Researcher: The binder covers a largely hydrophobic helical surface, bordered by arginines, on SsrA-binding protein from Mycoplasma.

The target: MRWIWIYQLIRIYLQNNKKQLYKYNVFRSYTAGIVLNSTVVGQILKGSINLSGSYGKIISSEIFLVNFASSKWKLLLNKKEIKQISDLVKKEKYVIIPESLFLKNRKIKVELSLCKYNRNYEKERDKKYKRSRRDKYSEDY

The starting design, an 81-residue minibinder: SKVENFREFLKILFPAIADYLAEHASIKKVEWYRDGTREFIDHLRASGIDDAMTRMEIRELEKFVASLNRLLERKRAEAAQ

Modelled complex:
């Protein structure tokens, strides 16, 4: 049975959120790096990696991929990109959704979509959800 | 291509795992991963699938087993000090 775990381990590369993104209007896309440091590798080996339902969160002027594993994954973006994303999230209420993982120049990358829920696809029910989640996310209104 | 992209991913992932195991894992834990990887190679060979993806996966998995065996030799030698 441990061979099934090895099978699952090497398939984390194939995960994507394309199905979820059909519900959103994508304004802009960014390419971010992921560092395979000791913490990230340890989480991969625990087998709790899921791109579905994950999102980008701005913490202390950095961007993290959260709800992807048992811990936050710091994303590598240049300072200009972080500022652009931060301003758009704060001012225009965009959300950051990881679309897929890929390779570029022998480094692991994630495609980030800066997007909003599609009004034409909407139901109005999720207005009751937004304030029930209490955390450190930017909730300035 | 899909096969080459996956091969490049494994070429990044497996050394990172080996480095993590060198730093954090017991001999028994490294043996567990090596034996599990061997079992997966056996499964792939028994499947009867003979395509470029499966051949690439087996080759990269065999390299990973070899790297774990080298790691085990080092850890066992250190334990004998």
């Amino acid at each position: 049975m441990r061979w099934i775990w090895i099978y699952q381990l090497i398939r984390i590369y194939l995960q994507n959120n394309k199905k979820q993104l059909y519900k959103y209007n994508v304004f802009r896309s960014y390419t971010a790096g992921i560092v395979l440091n000791s913490t990230v590798v340890g989480q991969i080996l625990k087998g709790s990696i899921n791109l579905s339902g994950s999102y980008g969160k701005i913490i202390s002027s950095e961007i993290f991929l959260v709800n992807f594993a048992s811990s936050k994954w710091k994303l590598l973006l240049n300072k200009k990109e972080i500022k652009q994303i931060s301003d758009l999230v704060k001012k225009e209420k965009y959300v950051i959704i990881p679309e897929s993982l890929f390779l570029k120049n022998r480094k692991i990358k994630v495609e980030l979509s800066l997007c909003k829920y599609n009004r034409n696809y909407e139901k109005e029910r999720d207005k009751k959800y937004k304030r029930s989640r209490r955390d450190k996310y930017s909730e300035d209104y | 291509s899909k096969v080459e992209n996956f091969r490049e991913f494994l070429k990044i992932l497996f050394p990172a795992i080996a480095d993590y195991l060198a730093e954090h894992a017991s001999i028994k834990k490294v043996e567990w991963y090596r034996d599990g990887t061997r079992e997966f190679i056996d499964h792939l060979r028994a499947s009867g699938i003979d395509d470029a993806m499966t051949r690439m996966e087996i080759r990269e998995l065999e390299k990973f087993v070899a790297s774990l065996n080298r790691l085990l030799e080092r850890k066992r030698a250190e334990a004998a000090q």

Modeller: Every structure and effect here comes from comparing computed models, not from measurement. Mutated residues are the binder's, and the partners they touch are the target's.

Researcher: Evaluate p.Lys11Arg/p.Ile17Thr/p.Leu21Phe. Lys11 sits near the like charge of Arg106, Ile17 contacts Leu9 and Leu45, and Leu21 grazes Leu45.

Modeller: Predicted affinity decreases, and no reliable pose emerges. Polar threonine may suit the leucines poorly, but no mutation is isolated.

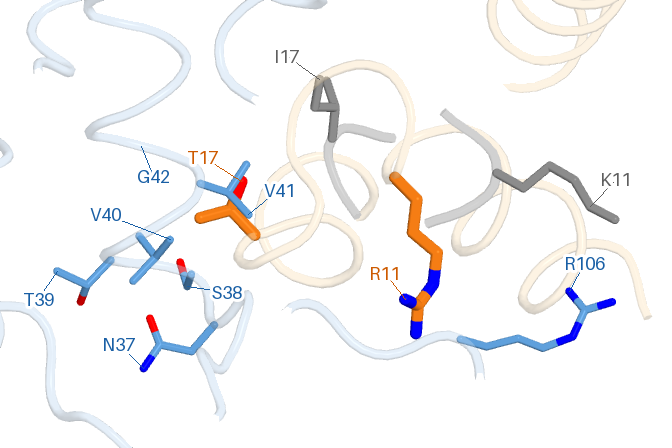
p.Lys11Arg/p.Ile17Thr overlaid on the earlier pose near target Val41 and Arg106, with old side chains gray, new ones orange and target residues blue. These views use one predicted model apiece and draw its polar contacts as dashes; the description keeps to bonds found in a majority of the models.

Researcher: Is p.Ala80Gly an upgrade? Ala80, ending the third helix, has no stable partner.

Modeller: Yes, a predicted upgrade, and it becomes the working design. Glycine has no partner either, so contacts don't explain the gain.

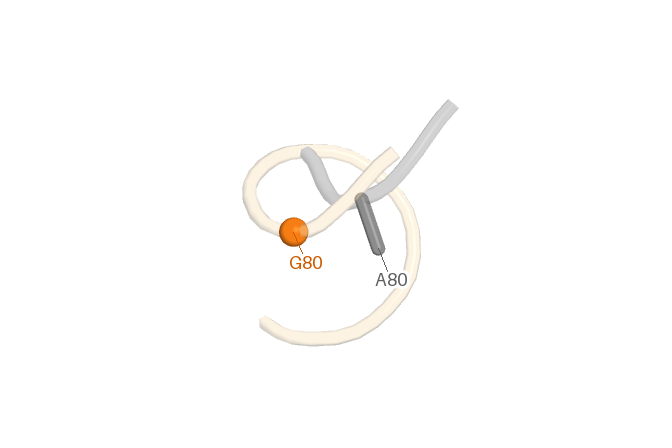
p.Ala80Gly, with no target residue close enough to draw.

Researcher: What does p.Phe9Tyr/p.Ile17Arg do to affinity? In the first helix, Phe9 rests on Tyr13 and Ile108, and Ile17 on Leu9 and Leu45.

Modeller: It sharply reduces predicted affinity. The pose shifts, Tyr9 loses steady contact, and Arg17 keeps only Leu9. Both add polarity to a greasy patch, so either could be responsible.

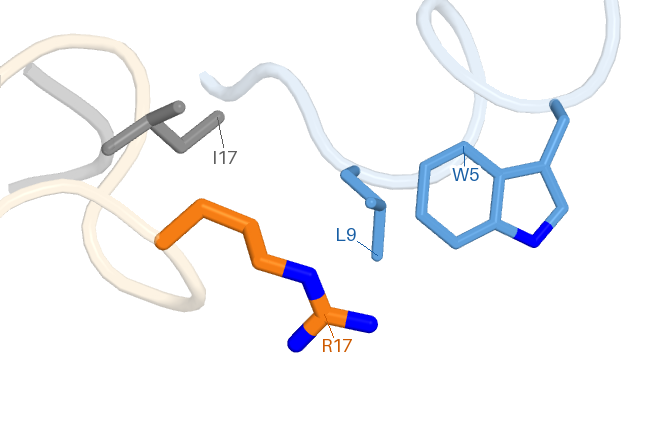
p.Ile17Arg by target Trp5 and Leu9, with the old binder overlaid on the new pose.

Researcher: Evaluate p.Trp32Tyr. Trp32, in the second helix, lies against Arg2 and Trp5.

Modeller: Predicted affinity falls steeply, with no dependable pose. The smaller ring may cover too little in this particular design.

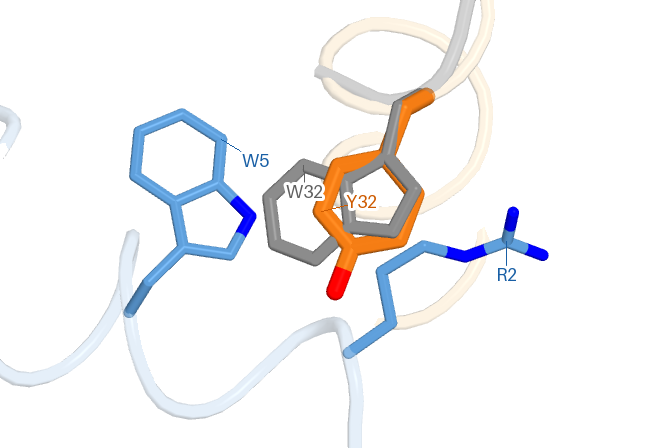
p.Trp32Tyr overlaid on the earlier pose by target Arg2 and Trp5.

Researcher: Is p.Tyr20Phe an upgrade? Tyr20 covers Ser38, Val41, Gly42 and Leu45.

Modeller: No, a large predicted downgrade. Phe20 holds no steady contact. The hydroxyl may suit the polar edge near Ser38, though no hydrogen bond is evident.

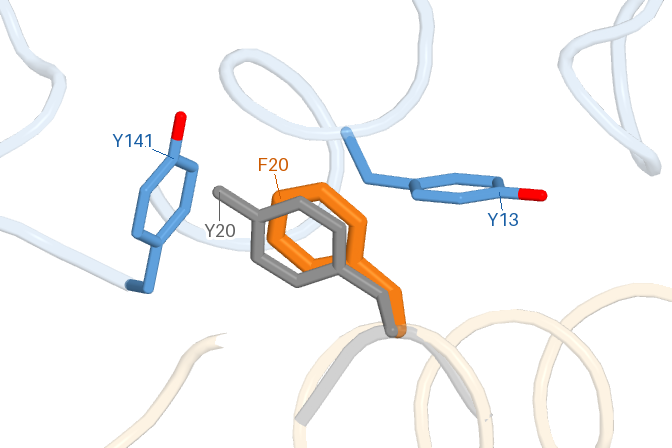
p.Tyr20Phe near target Tyr13 and Tyr141, with the old binder overlaid on the new pose.

Researcher: What does p.Phe40His do? Phe40 nestles among Trp3, Ile6, Tyr7 and Ile10.

Modeller: It greatly reduces modelled affinity and leaves the pose uncertain. Histidine is probably too small and polar for that hydrophobic cluster.

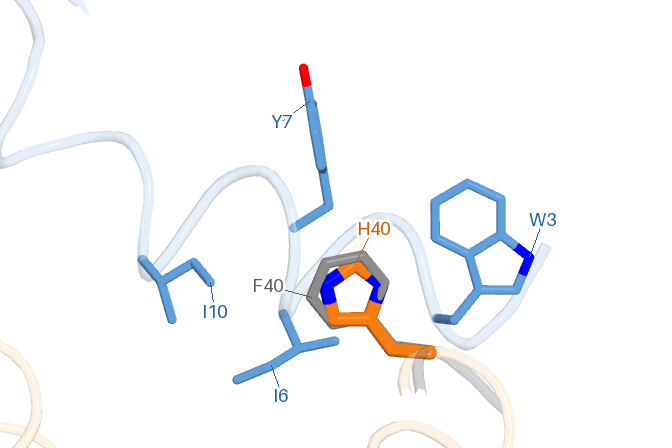
p.Phe40His overlaid on the earlier pose by target Trp3, Ile6, Tyr7 and Ile10.

Researcher: Evaluate p.His43Glu. His43 leans on Trp3.

Modeller: Expected affinity drops heavily, without a trustworthy pose. A carboxylate is presumably a poor substitute for a ring against tryptophan.

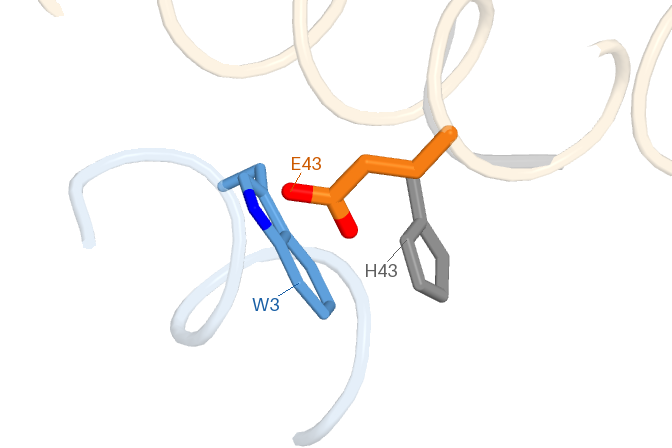
p.His43Glu overlaid on the earlier pose by target Trp3.

Researcher: Is p.Tyr33Leu an upgrade? Tyr33 spans Trp5 and Leu45.

Modeller: No, a major predicted downgrade, with no settled pose. Leucine remains hydrophobic but may lack the reach and flat face to join both partners.

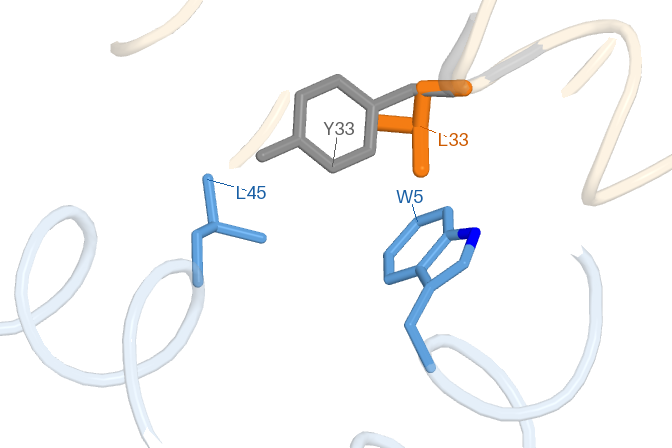
p.Tyr33Leu overlaid on the earlier pose by target Trp5 and Leu45.

Researcher: What does p.Glu57Ile do? Glu57, in the third helix, forms a salt bridge with Arg11.

Modeller: It raises predicted affinity and joins the working design. Ile57 packs against Ile10, and that burial may outweigh the salt bridge. Elsewhere, binder Asn5 gains a hydrogen bond to Tyr13, and binder Phe9 and Leu13 reach Leu9 and Leu36 respectively. Binder Leu10 and Phe14 leave Ile10, with Phe14 also leaving Ile6.

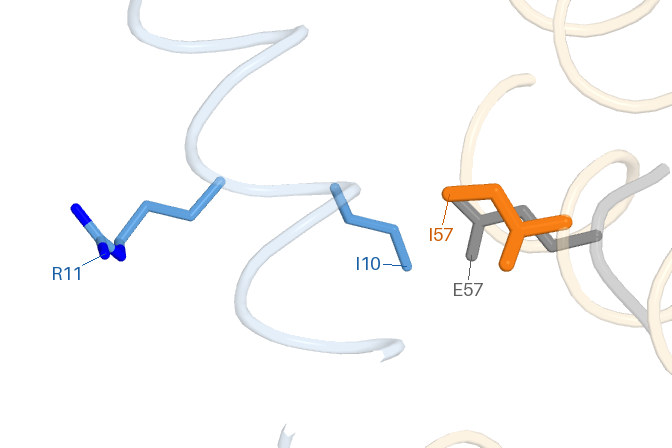
p.Glu57Ile beside target Ile10 and Arg11.

Researcher: Evaluate p.Phe14Ile/p.Gly36Asn/p.Phe40Leu. Phe14 now contacts Trp5, Gly36 brushes Arg2 and Trp3, and Phe40 meets Trp3, Ile6, Tyr7 and Ile10.

Modeller: Computed affinity decreases greatly, and the pose is unresolved. Losing two aromatic rings or crowding the glycine's space could each contribute.

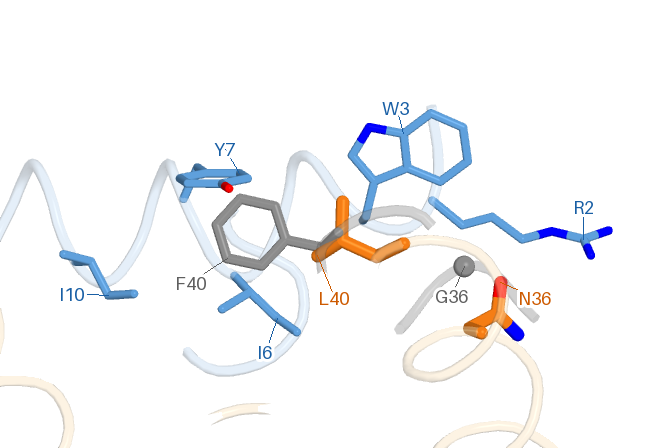
p.Gly36Asn/p.Phe40Leu near target Arg2, Trp3, Ile6, Tyr7 and Ile10.

Researcher: Is p.Phe9Asn/p.Phe14Tyr an upgrade? Phe9 touches Leu9, Tyr13 and Ile108, and Phe14 touches Trp5.

Modeller: No, a severe predicted downgrade, lacking a credible pose. Added polarity at position 9 again accompanies a loss, but never as the sole change.

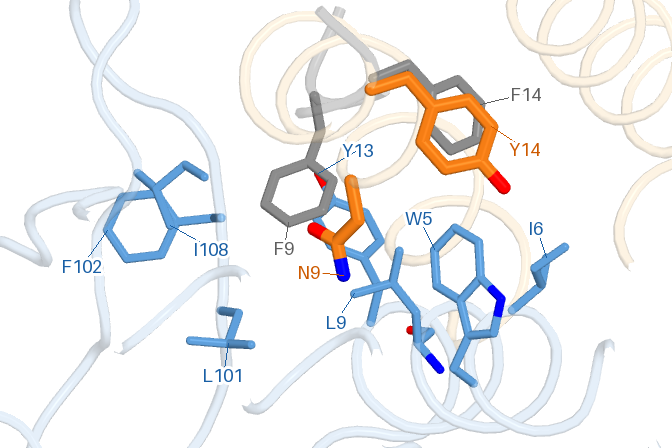
p.Phe9Asn/p.Phe14Tyr overlaid on the earlier pose by target Trp5, Leu9, Tyr13 and Ile108.

Researcher: What does p.Leu13Ile/p.Trp32Tyr do? Leu13 contacts Leu9 and Leu36, while Trp32 now contacts only Arg2.

Modeller: It raises expected affinity, and both mutations are kept. Ile13 retains Leu36, and Tyr32 retains Arg2. The same tyrosine fared badly earlier, so context matters. Perhaps tryptophan is dispensable once it no longer touches Trp5, or perhaps Ile13 compensates.

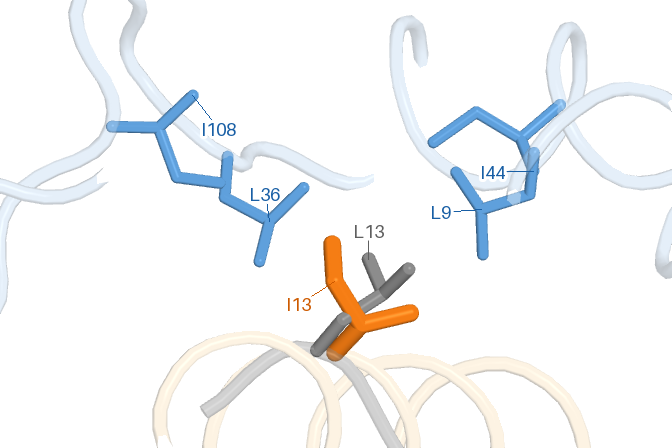
p.Leu13Ile among target Leu9, Leu36, Ile44 and Ile108.

Researcher: Evaluate p.Phe6Leu/p.Ile13Val/p.Lys28Pro. Phe6 covers Ile10, Tyr13 and Leu14, Ile13 meets Leu36, and Lys28 has no regular partner.

Modeller: Predicted affinity increases, and all three enter the working design. Leu6 keeps Ile10 and Tyr13, Val13 switches to Leu9, and Pro28 stays clear. Binder Phe40 loses Ile10, and binder Met53 loses Leu14. Smaller side chains might seat better, or proline might steady the second helix's start, but their effects can't be separated.

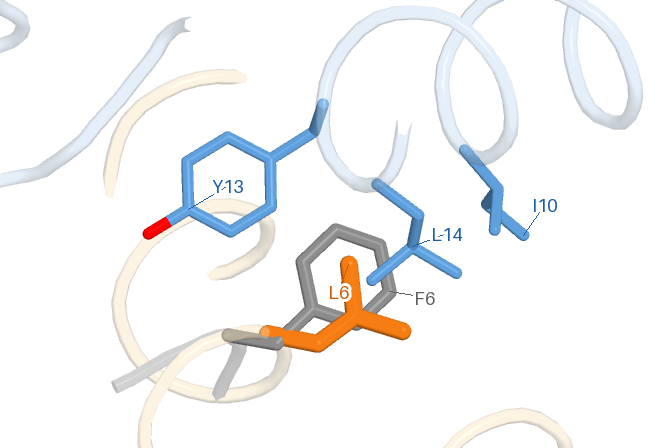
p.Phe6Leu beside target Ile10, Tyr13 and Leu14.

Researcher: Is p.Ile17Tyr/p.Leu61Ala an upgrade? Ile17 sits against Trp5, Val41 and Leu45, and Leu61 against Ile6.

Modeller: No, a large predicted downgrade. Tyr17 touches Trp5, Leu9, Val41 and Ile44 but not Leu45, while Ala61 loses Ile6. Binder Phe40 regains Ile10, and binder Asn5 makes a backbone hydrogen bond with Tyr13. Crowding at 17 or a cavity at 61 could outweigh those additions.

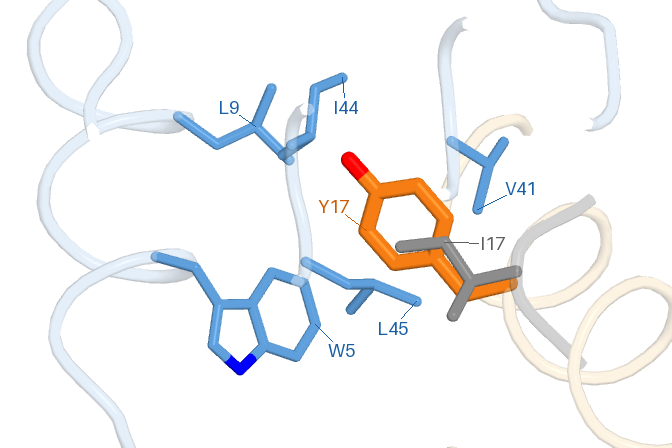
p.Ile17Tyr among target Trp5, Leu9, Val41, Ile44 and Leu45.

Researcher: What does p.Ile12Leu do? Ile12 rests against Leu103 and Arg106.

Modeller: It leaves predicted affinity about the same and isn't kept. Leu12 moves to Ile108, and binder Val13 picks up Leu36, apparently an even exchange of packing.

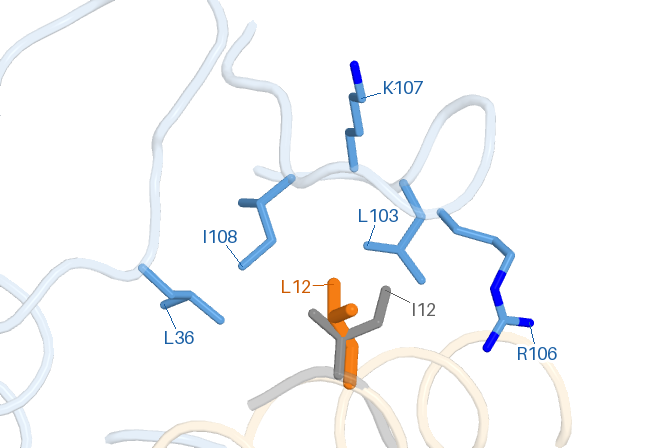
p.Ile12Leu near target Leu36, Leu103, Arg106 and Ile108.

Researcher: Evaluate p.Thr37Tyr. Thr37, in the second helix, abuts Ile6.

Modeller: Modelled affinity falls sharply, and no convincing pose remains. The ring is probably too bulky for that space.

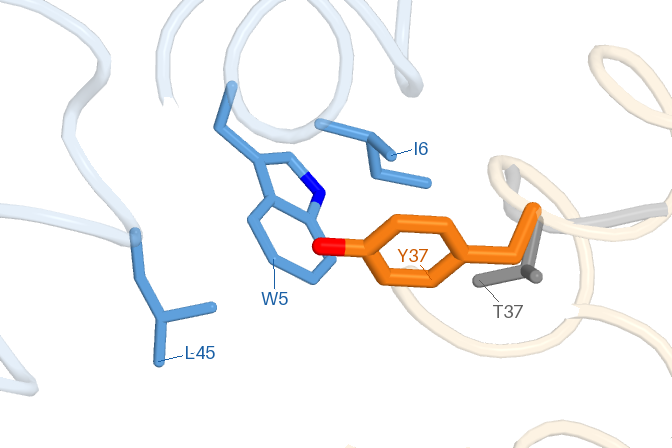
p.Thr37Tyr overlaid on the earlier pose by target Trp5, Ile6 and Leu45.

Researcher: Is p.Asn5Asp an upgrade? Asn5 only skims Tyr13 and Leu103.

Modeller: No, more of a predicted sidegrade, so it isn't adopted. Asp5 packs against Tyr13 and hydrogen-bonds to it, which may merely repay the cost of shedding water.

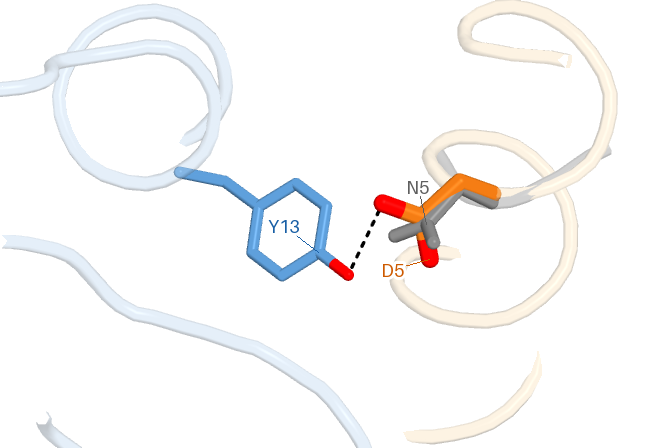
p.Asn5Asp beside target Tyr13.

Researcher: What does p.Asn5Asp/p.Lys29Glu/p.Leu72Ile do? Asn5 skims the same pair, while Lys29 and Leu72 have no lasting partners.

Modeller: Expected affinity hardly moves, and the working design stands. Asp5 again bonds to Tyr13, and the other two stay off the interface, which may explain their apparent lack of effect.

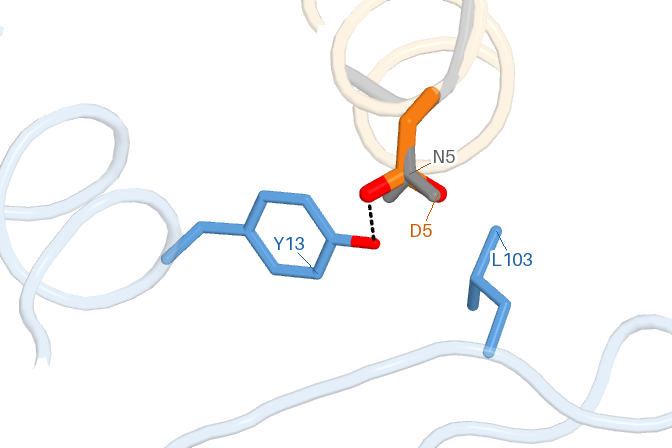
p.Asn5Asp near target Tyr13 and Leu103.

Researcher: Which design is best overall?

Modeller: The one carrying p.Phe6Leu/p.Leu13Val/p.Lys28Pro/p.Trp32Tyr/p.Glu57Ile/p.Ala80Gly. It is predicted to bind far better than the start, with a confidently modelled interface.

Its sequence: SKVENLREFLKIVFPAIADYLAEHASIPKVEYYRDGTREFIDHLRASGIDDAMTRMIIRELEKFVASLNRLLERKRAEAGQ

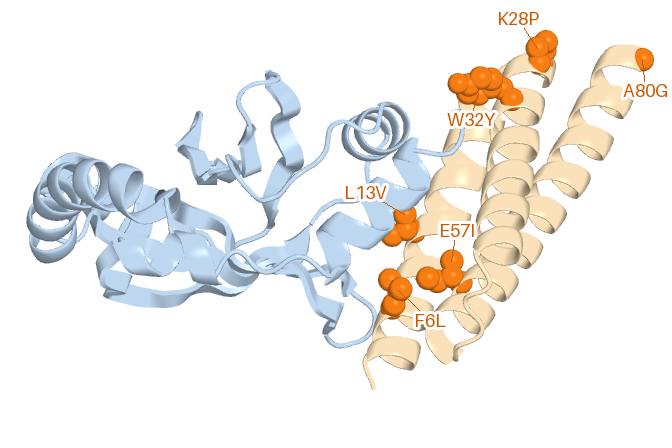
The final complex, with target pale blue, binder pale orange and side chains differing from the start as orange spheres.

Researcher: What does this target want from a binder?

Modeller: The predictions favor snug hydrophobic coverage edged with rings. Single mutations support binder Tyr20 over target Val41 and Leu45, Tyr33 across Trp5 and Leu45, Phe40 among Trp3, Ile6 and Tyr7, and His43 on Trp3. They also favor a compact residue at 37 against Ile6, and isoleucine over glutamate at 57 by Ile10.

Combined mutations suggest, less firmly, keeping binder Phe9, Phe14, Ile17 and Leu61, with modest aliphatic side chains at 6 and 13. Position 12 accepts isoleucine or leucine, while tyrosine at 32 depends on context. Binder Glu8 and Glu39 pair with target Arg106 and Arg2, though their value is untested.

The predictions argue against putting polar groups into the hydrophobic center, stripping the key rings or Tyr20's hydroxyl, and forcing bulk into tight spaces.